Nanobody variants against an antibiotic biosynthesis monooxygenase

The surface covered by this nanobody lay mostly in the C-terminal half of its target, an antibiotic biosynthesis monooxygenase from Gammaproteobacteria. It took in a helical stretch, the short loop after it and parts of the neighbouring strands. Every structure and outcome here came from computational prediction, and none from experiment.

Target sequence: MLAISARIEVASKDIAAYIAAAQSIIEPTHAEPGCHLYAIAVDINLPNVIWITEQWENDDALLAHLAMPHIAEFMAFCGTVEITDMNVIRYDLSAVGPLVLPEA

Starting nanobody: QVQLQESGGGLVQPGGSLRLSCAASGFIDDGSILSWVRQAPGEGREWVSAILVINGGAYYADSVKGRFTIARDNVKNTLYLLMDSLKSDDTAVYYCARIRYYIGSVSEFKIWGQGTQVTVSS

The predicted pose of the binder on its target:
Amino acid sequence: MLAISARIEVASKDIAAYIAAAQSIIEPTHAEPGCHLYAIAVDINLPNVIWITEQWENDDALLAHLAMPHIAEFMAFCGTVEITDMNVIRYDLSAVGPLVLPEA
Amino acid sequence: QVQLQESGGGLVQPGGSLRLSCAASGFIDDGSILSWVRQAPGEGREWVSAILVINGGAYYADSVKGRFTIARDNVKNTLYLLMDSLKSDDTAVYYCARIRYYIGSVSEFKIWGQGTQVTVSS
Repeated sequence: MLAISARIEVASKDIAAYIAAAQSIIEPTHAEPGCHLYAIAVDINLPNVIWITEQWENDDALLAHLAMPHIAEFMAFCGTVEITDMNVIRYDLSAVGPLVLPEA
Repeated sequence: QVQLQESGGGLVQPGGSLRLSCAASGFIDDGSILSWVRQAPGEGREWVSAILVINGGAYYADSVKGRFTIARDNVKNTLYLLMDSLKSDDTAVYYCARIRYYIGSVSEFKIWGQGTQVTVSS
């Protein structure tokens, strides 16, 4: 099980086009085998900053995702907009479950 | 650094064919997507076709499906766009691009070629 946290900064002139294209990939991504989480959000303080939160069963599921037509097309679209910053972090998960508060 | 150089553009009649080439200098890793993007006069850039380096999967915009073929020669480090059944609205500057989704700095996210002009007119 792995998770991905991505912070993407898009030039203000391109953010609306980026959001519109990004909206189109969410539902097809949820249908992919091994997709546990896929959410795209606009930063509440920085309207040109996008956060992507993902969780995948394993590396094979992630690699299959990158080969999907909707992702290949979205990535080709991203070549036409100005990305001004990008930070993508992988987390290897030892466990996933509901938050359990520690005992006092 | 990766550098990209397009060639093969020109003037062609409707229904004609052209093959565009994009020579890459430098290593293209498996995390790359190689693509063709075009820009007609007074218009924004339009994605045309892409190929995944990792598995060779090819993808096309609806406007060119069945008419264009993308291919890669790994030995020559060259990307091709075979364009058949050309129409006047295919007239544009065609750019080659390398895109990396998940590794590197912003400067490595995408790299563009200089472009090659394709003109389709009778």

Residues are numbered sequentially along each chain, without an antibody scheme. Each variant was made from, and compared with, the parent sequence, meaning the best design up to that point.

Y59R, in CDR2, gave a poorer predicted binder than the starting nanobody. It exchanged an aromatic ring for a flexible, positively charged side chain, but neither sequence could be placed reliably on the target, so no contact explained the difference.

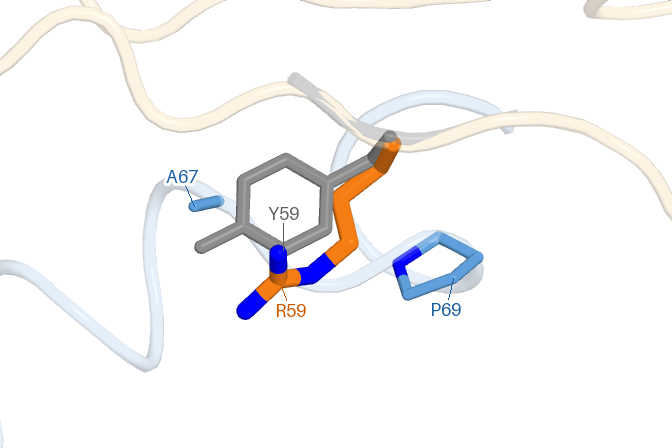
Y59R near target A67 and P69, with the old binder laid onto the new pose, the old side chain gray, the new one orange and target residues blue. Here and below, any dashes link polar atoms that lie close in one sampled model; the description keeps to bonds found in a majority of the models.

V106S, in CDR3, also made a poorer predicted binder. A small hydroxyl side chain replaced a hydrophobic one, though with both poses uncertain the cause remained open.

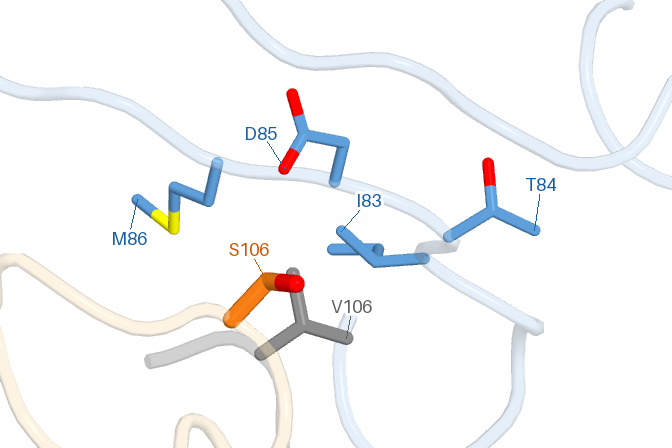
V106S beside target I83, T84, D85 and M86.

With Y102K, in the same loop, the nanobody was a poorer predicted binder. Lysine brought a charge in place of the phenol ring, and again there was no dependable interface to interpret.

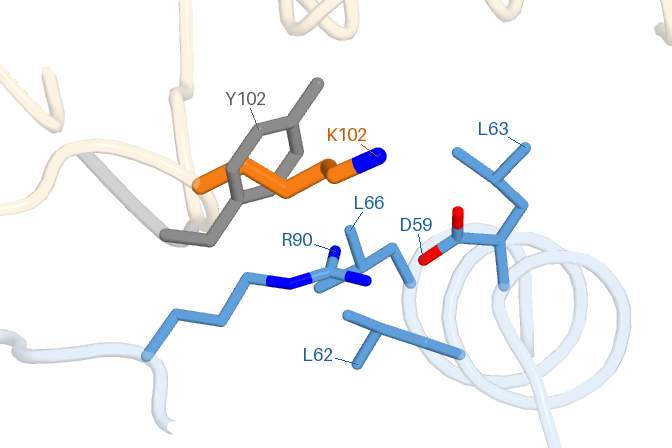
Y102K with target D59, L62, L63, L66 and R90, the old binder laid onto the new pose.

The CDR3 variant F109H was a poorer predicted binder as well. Histidine offered a smaller, more polar ring, but its contacts were as uncertain as those of the phenylalanine.

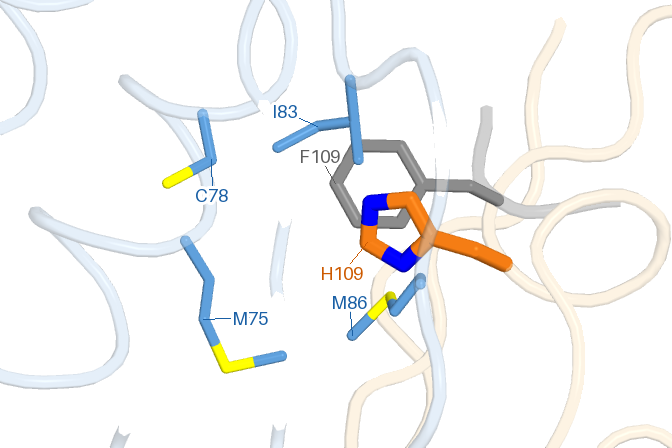
F109H among target M75, C78, I83 and M86.

G31N, in CDR1, produced a better predicted binder and became the parent sequence. The nanobody now took up an interpretable pose, although the asparagine made no consistent contact with the target. Replacing glycine may have helped indirectly, by restricting the loop's backbone.

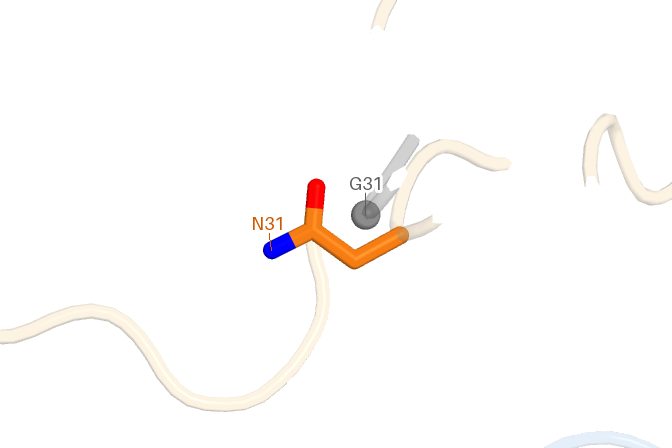
G31N, with no target residue close enough to draw.

Y101P, in CDR3, gave a better predicted binder and was carried forward with G31N. The tyrosine had rested against target L66 and M75 and hydrogen-bonded to the L66 backbone. Proline kept the packing without the bond. Binder Y102 gained contact with target H65, while binder I99 and F109 lost target G79 and M75, respectively. A stiffer loop plausibly outweighed those losses.

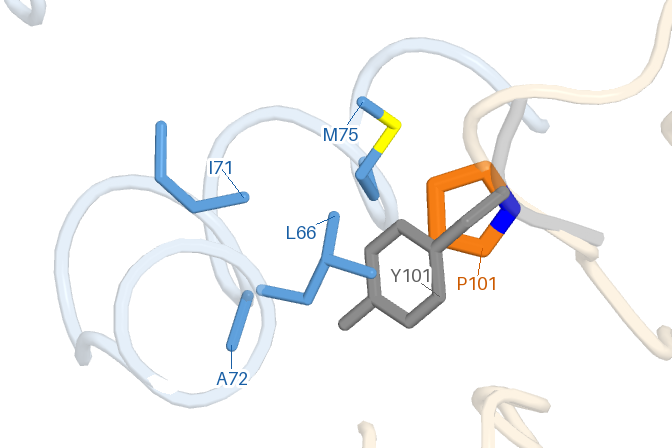
Y101P with target L66, I71, A72 and M75.

I99W, near the base of CDR3, made a far poorer predicted binder. Isoleucine had packed against target M75, whereas with tryptophan the complex no longer had a reliable pose. The indole was probably too large for the space beside the helix.

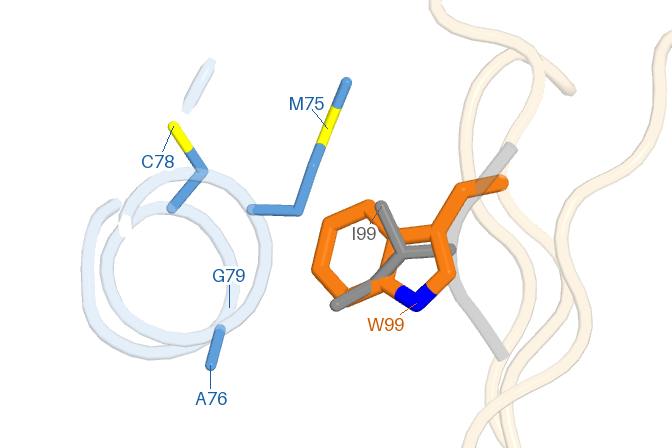
I99W near target M75, A76, C78 and G79.

The CDR1 edit I33F yielded a poorer predicted binder. Phenylalanine kept the contact with target M75 and added A72, and binder V106 reached target T84. However, binder L52 and Y59 came away from target A72 and E73, respectively, and binder K110 lost its hydrogen bond to the target G79 backbone. The ring seemed to fit at the expense of other contacts.

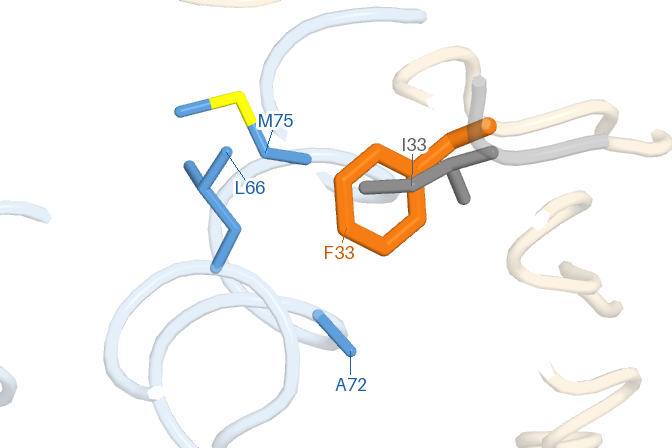
I33F beside target L66, A72 and M75.

S105I, in CDR3, left predicted binding about the same and was not kept. Serine had only grazed target M86, and isoleucine found no consistent partner, so its hydrophobic surface apparently went unused. Binder W112 also lost contact with target G79, at no evident cost.

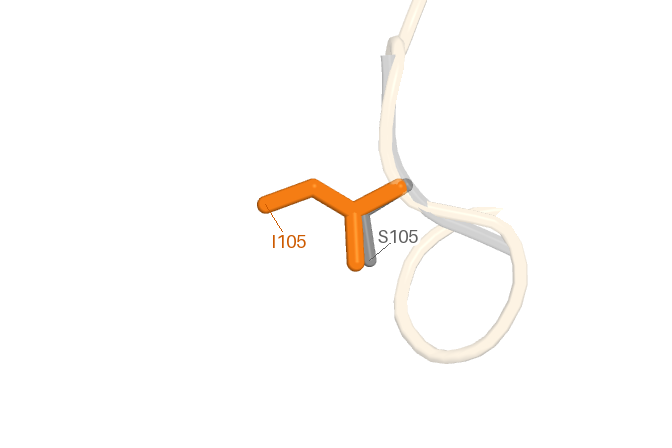
S105I, with no target residue within drawing range.

Y102K, this time on the G31N/Y101P parent sequence, was a far poorer predicted binder. The tyrosine had nestled among target I4, E54, L62, H65 and L66, hydrogen-bonding to E54 and H65. With lysine, the nanobody's placement became uncertain. Although lysine can pair with a glutamate, it presumably could not replace a flat ring with a polar tip lodged between helix and strands.

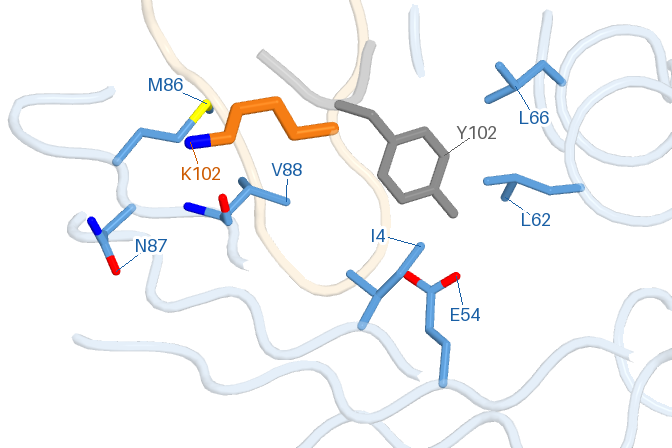
Y102K laid onto the earlier design's pose, with target residues including I4, E54, L62, L66 and V88.

A far poorer predicted binder came from N55F, in CDR2. Asparagine had merely brushed target A67, yet the variant had no trustworthy pose. So light a contact hardly explained the loss; the loop's shape may have depended on a small polar residue.

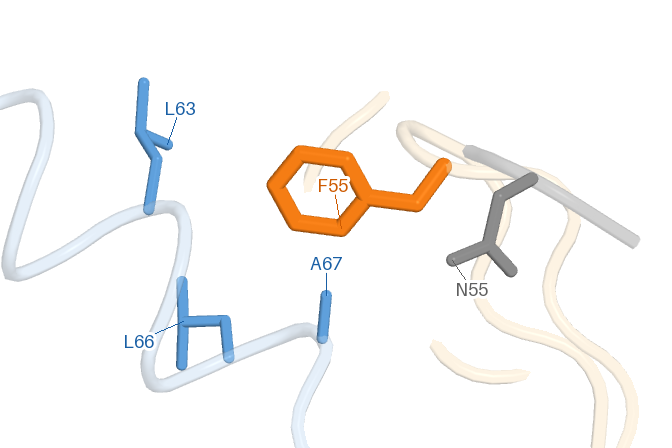
N55F near target L63, L66 and A67.

I103A, in CDR3, made a far better predicted binder and joined G31N/Y101P in the parent sequence. Isoleucine and alanine both only skimmed target M86 and V88. The gains lay elsewhere: binder N31 now packed against target L66, binder Y102 against target V88, and binder V106 against target T84. Removing bulk probably let the loop settle more closely on the strand.

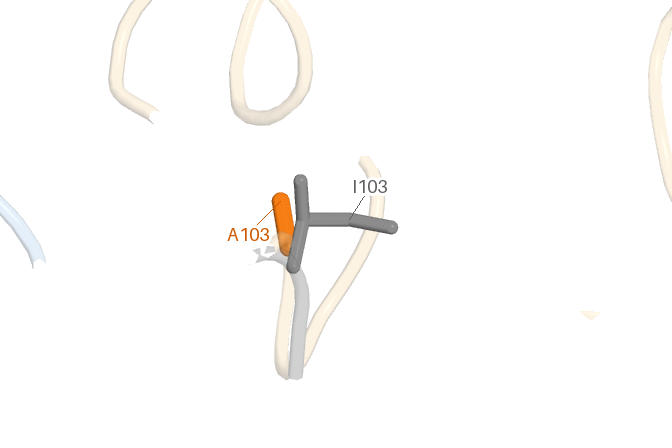
I103A, with no target residue near enough to show.

A103L gave a far poorer predicted binder. Leucine made the same glancing approach to target M86 and V88, but binder N31 lost target L66 and binder V106 lost target T84. A new hydrogen bond from binder K110 to the target C78 backbone did not compensate. With leucine and isoleucine both well behind alanine, size looked more important here than the position of the branch.

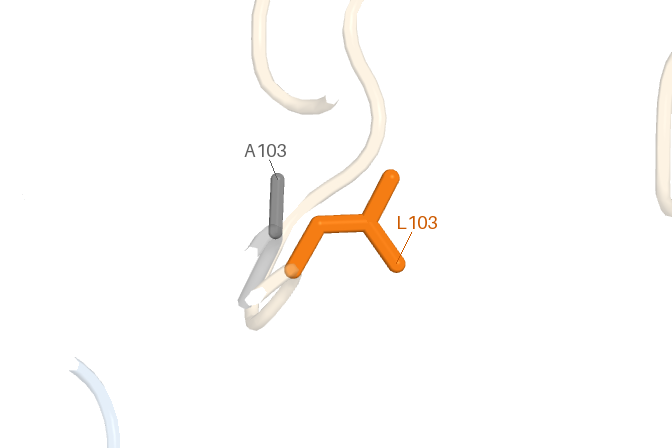
A103L, with no target residue close enough to draw.

The CDR3 variant K110I was a comparable predicted binder, and the parent sequence stayed as it was. Lysine had lain against target G79 and hydrogen-bonded to the backbone of G79 and V81. Isoleucine scarcely reached G79, and binder V37 lost contact with target T80. Those hydrogen bonds seemed to add little, perhaps because water could satisfy the same groups.

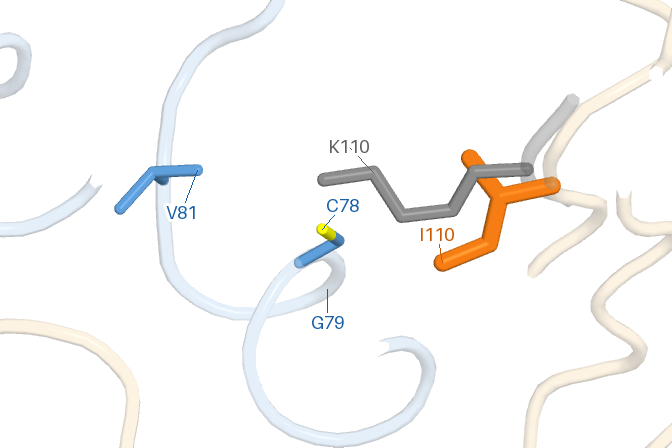
K110I beside target C78, G79 and V81.

With L52F, in CDR2, the nanobody became a far poorer predicted binder. Leucine had fitted against target A67 and A72, and phenylalanine left no reliable pose. Alanines let a partner come close to the target backbone, which may have left too little room for a rigid ring.

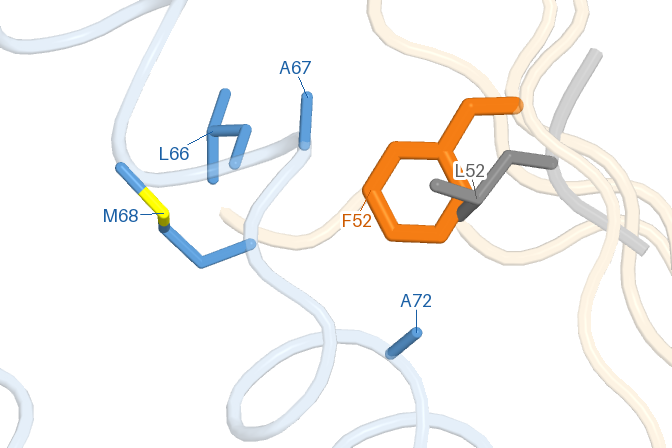
L52F with target L66, A67, M68 and A72.

A50W, also in CDR2, was a far poorer predicted binder. Alanine had just reached target A76, and with tryptophan the pose became uncertain. That light contact probably marked a narrow gap, too tight for an indole.

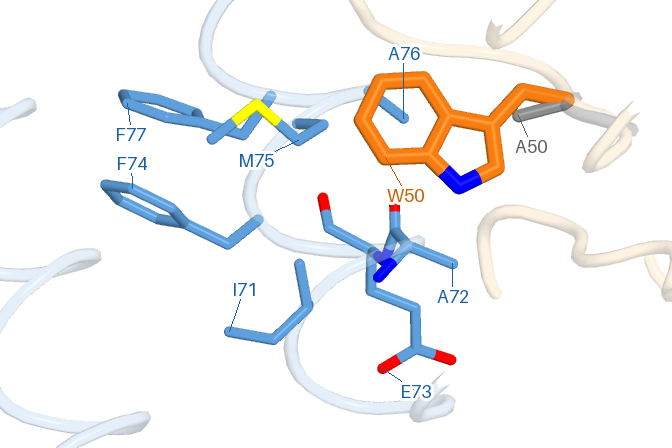
A50W laid onto the earlier design's pose, alongside target I71 through F77.

L52I resulted in a poorer predicted binder. Isoleucine packed against target A67 and A72 just as leucine had, so the contacts did not account for the change. Together with L52F, it suggested that leucine's shape mattered beyond its hydrophobicity.

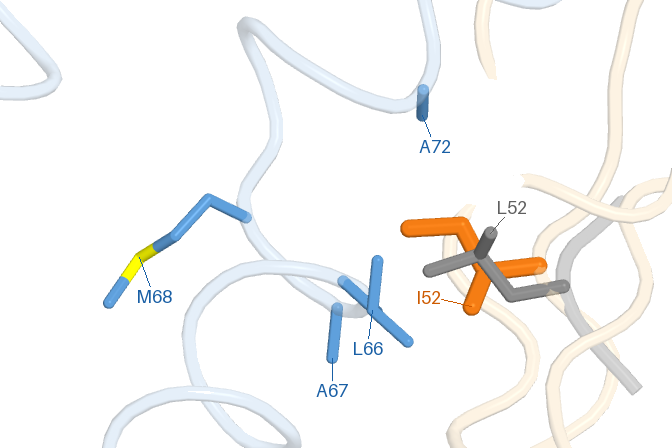
L52I with target L66, A67, M68 and A72.

S105D made a far poorer predicted binder. Aspartate gave up serine's faint contact with target M86. Binder Y102 also lost both its packing and its hydrogen bond with target H65, and binder N31 lost target L66. Since isoleucine had been tolerated here in an earlier parent sequence, charge was a likelier cause than size, possibly through repulsion from target D85.

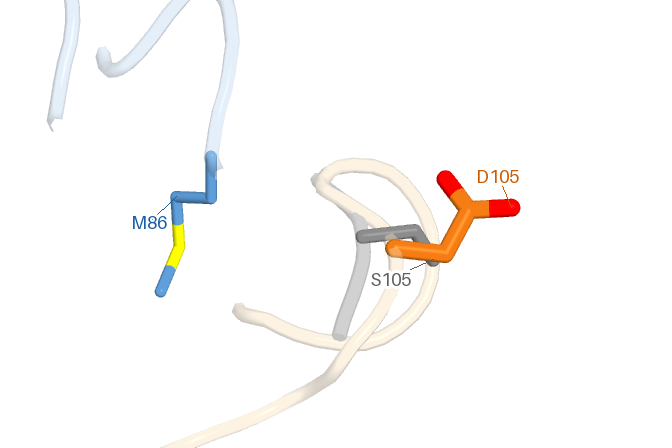
S105D near target M86.

V106I gave a poorer predicted binder. Valine had lain along target I83, T84 and D85. Isoleucine kept these and added M86, but binder N31 lost target L66. The extra carbon may have shifted how the nanobody sat. Serine had also fared worse in the starting sequence, consistent with a preference for a compact hydrophobic side chain.

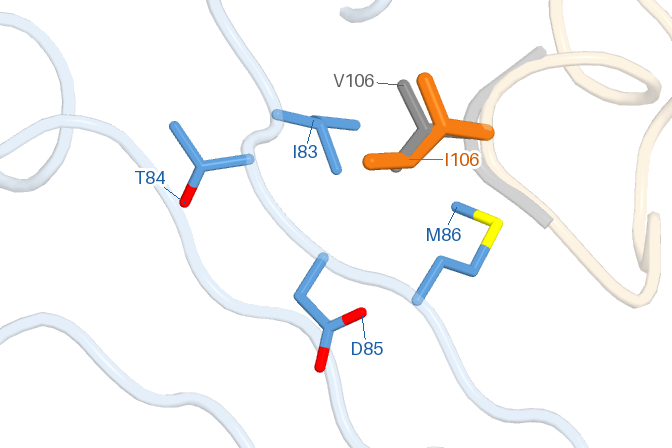
V106I beside target I83, T84, D85 and M86.

The best design overall was G31N/Y101P/I103A, a far better predicted binder than the start, with a confidently modelled interface.

Final nanobody: QVQLQESGGGLVQPGGSLRLSCAASGFIDDNSILSWVRQAPGEGREWVSAILVINGGAYYADSVKGRFTIARDNVKNTLYLLMDSLKSDDTAVYYCARIRPYAGSVSEFKIWGQGTQVTVSS

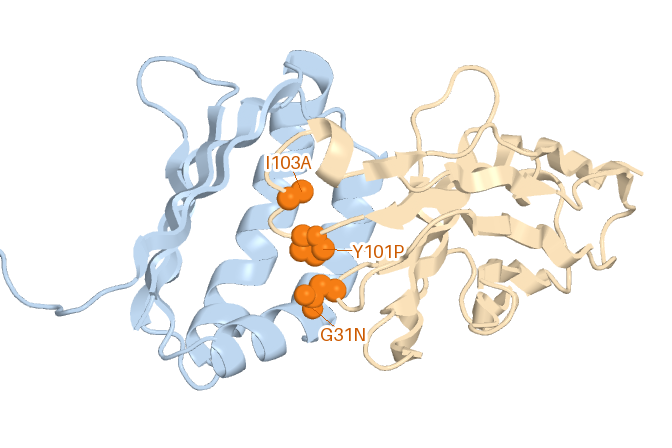
The whole final complex, with the target pale blue, the binder pale orange and side chains that differ from the start as orange spheres.

In that model, CDR3 carried much of the interface. Binder Y102 sat among target I4, E54, L62, H65, L66 and V88, hydrogen-bonding to E54 and H65. Binder I33, I99 and P101 gathered around target M75, and binder N31 and P101 met target L66. Binder V106 followed target I83 to D85, while binder F109 covered target C78, I83 and M86. Along the helical surface, binder L52 and Y59 together covered target A67, P69, A72 and E73. The nanobody's framework, untested by any edit, placed W47 against target A76 and F77, and its V37 and R45 against target T80.

The predictions therefore favored a binder with tyrosine at 102, aliphatic side chains of closely matched size at 33, 52, 99 and 106 and, on weaker evidence, tyrosine at 59 and phenylalanine at 109. They also favored residues that probably shaped the loops: asparagine at 31, proline at 101 and a small alanine at 103. The hydrogen bonds from binder K110 appeared dispensable. They disfavored lysine at 102, aspartate at 105, bulk at 103, and large aromatic rings at 33, 50, 52, 55 or 99, even where the existing side chain hardly reached the target.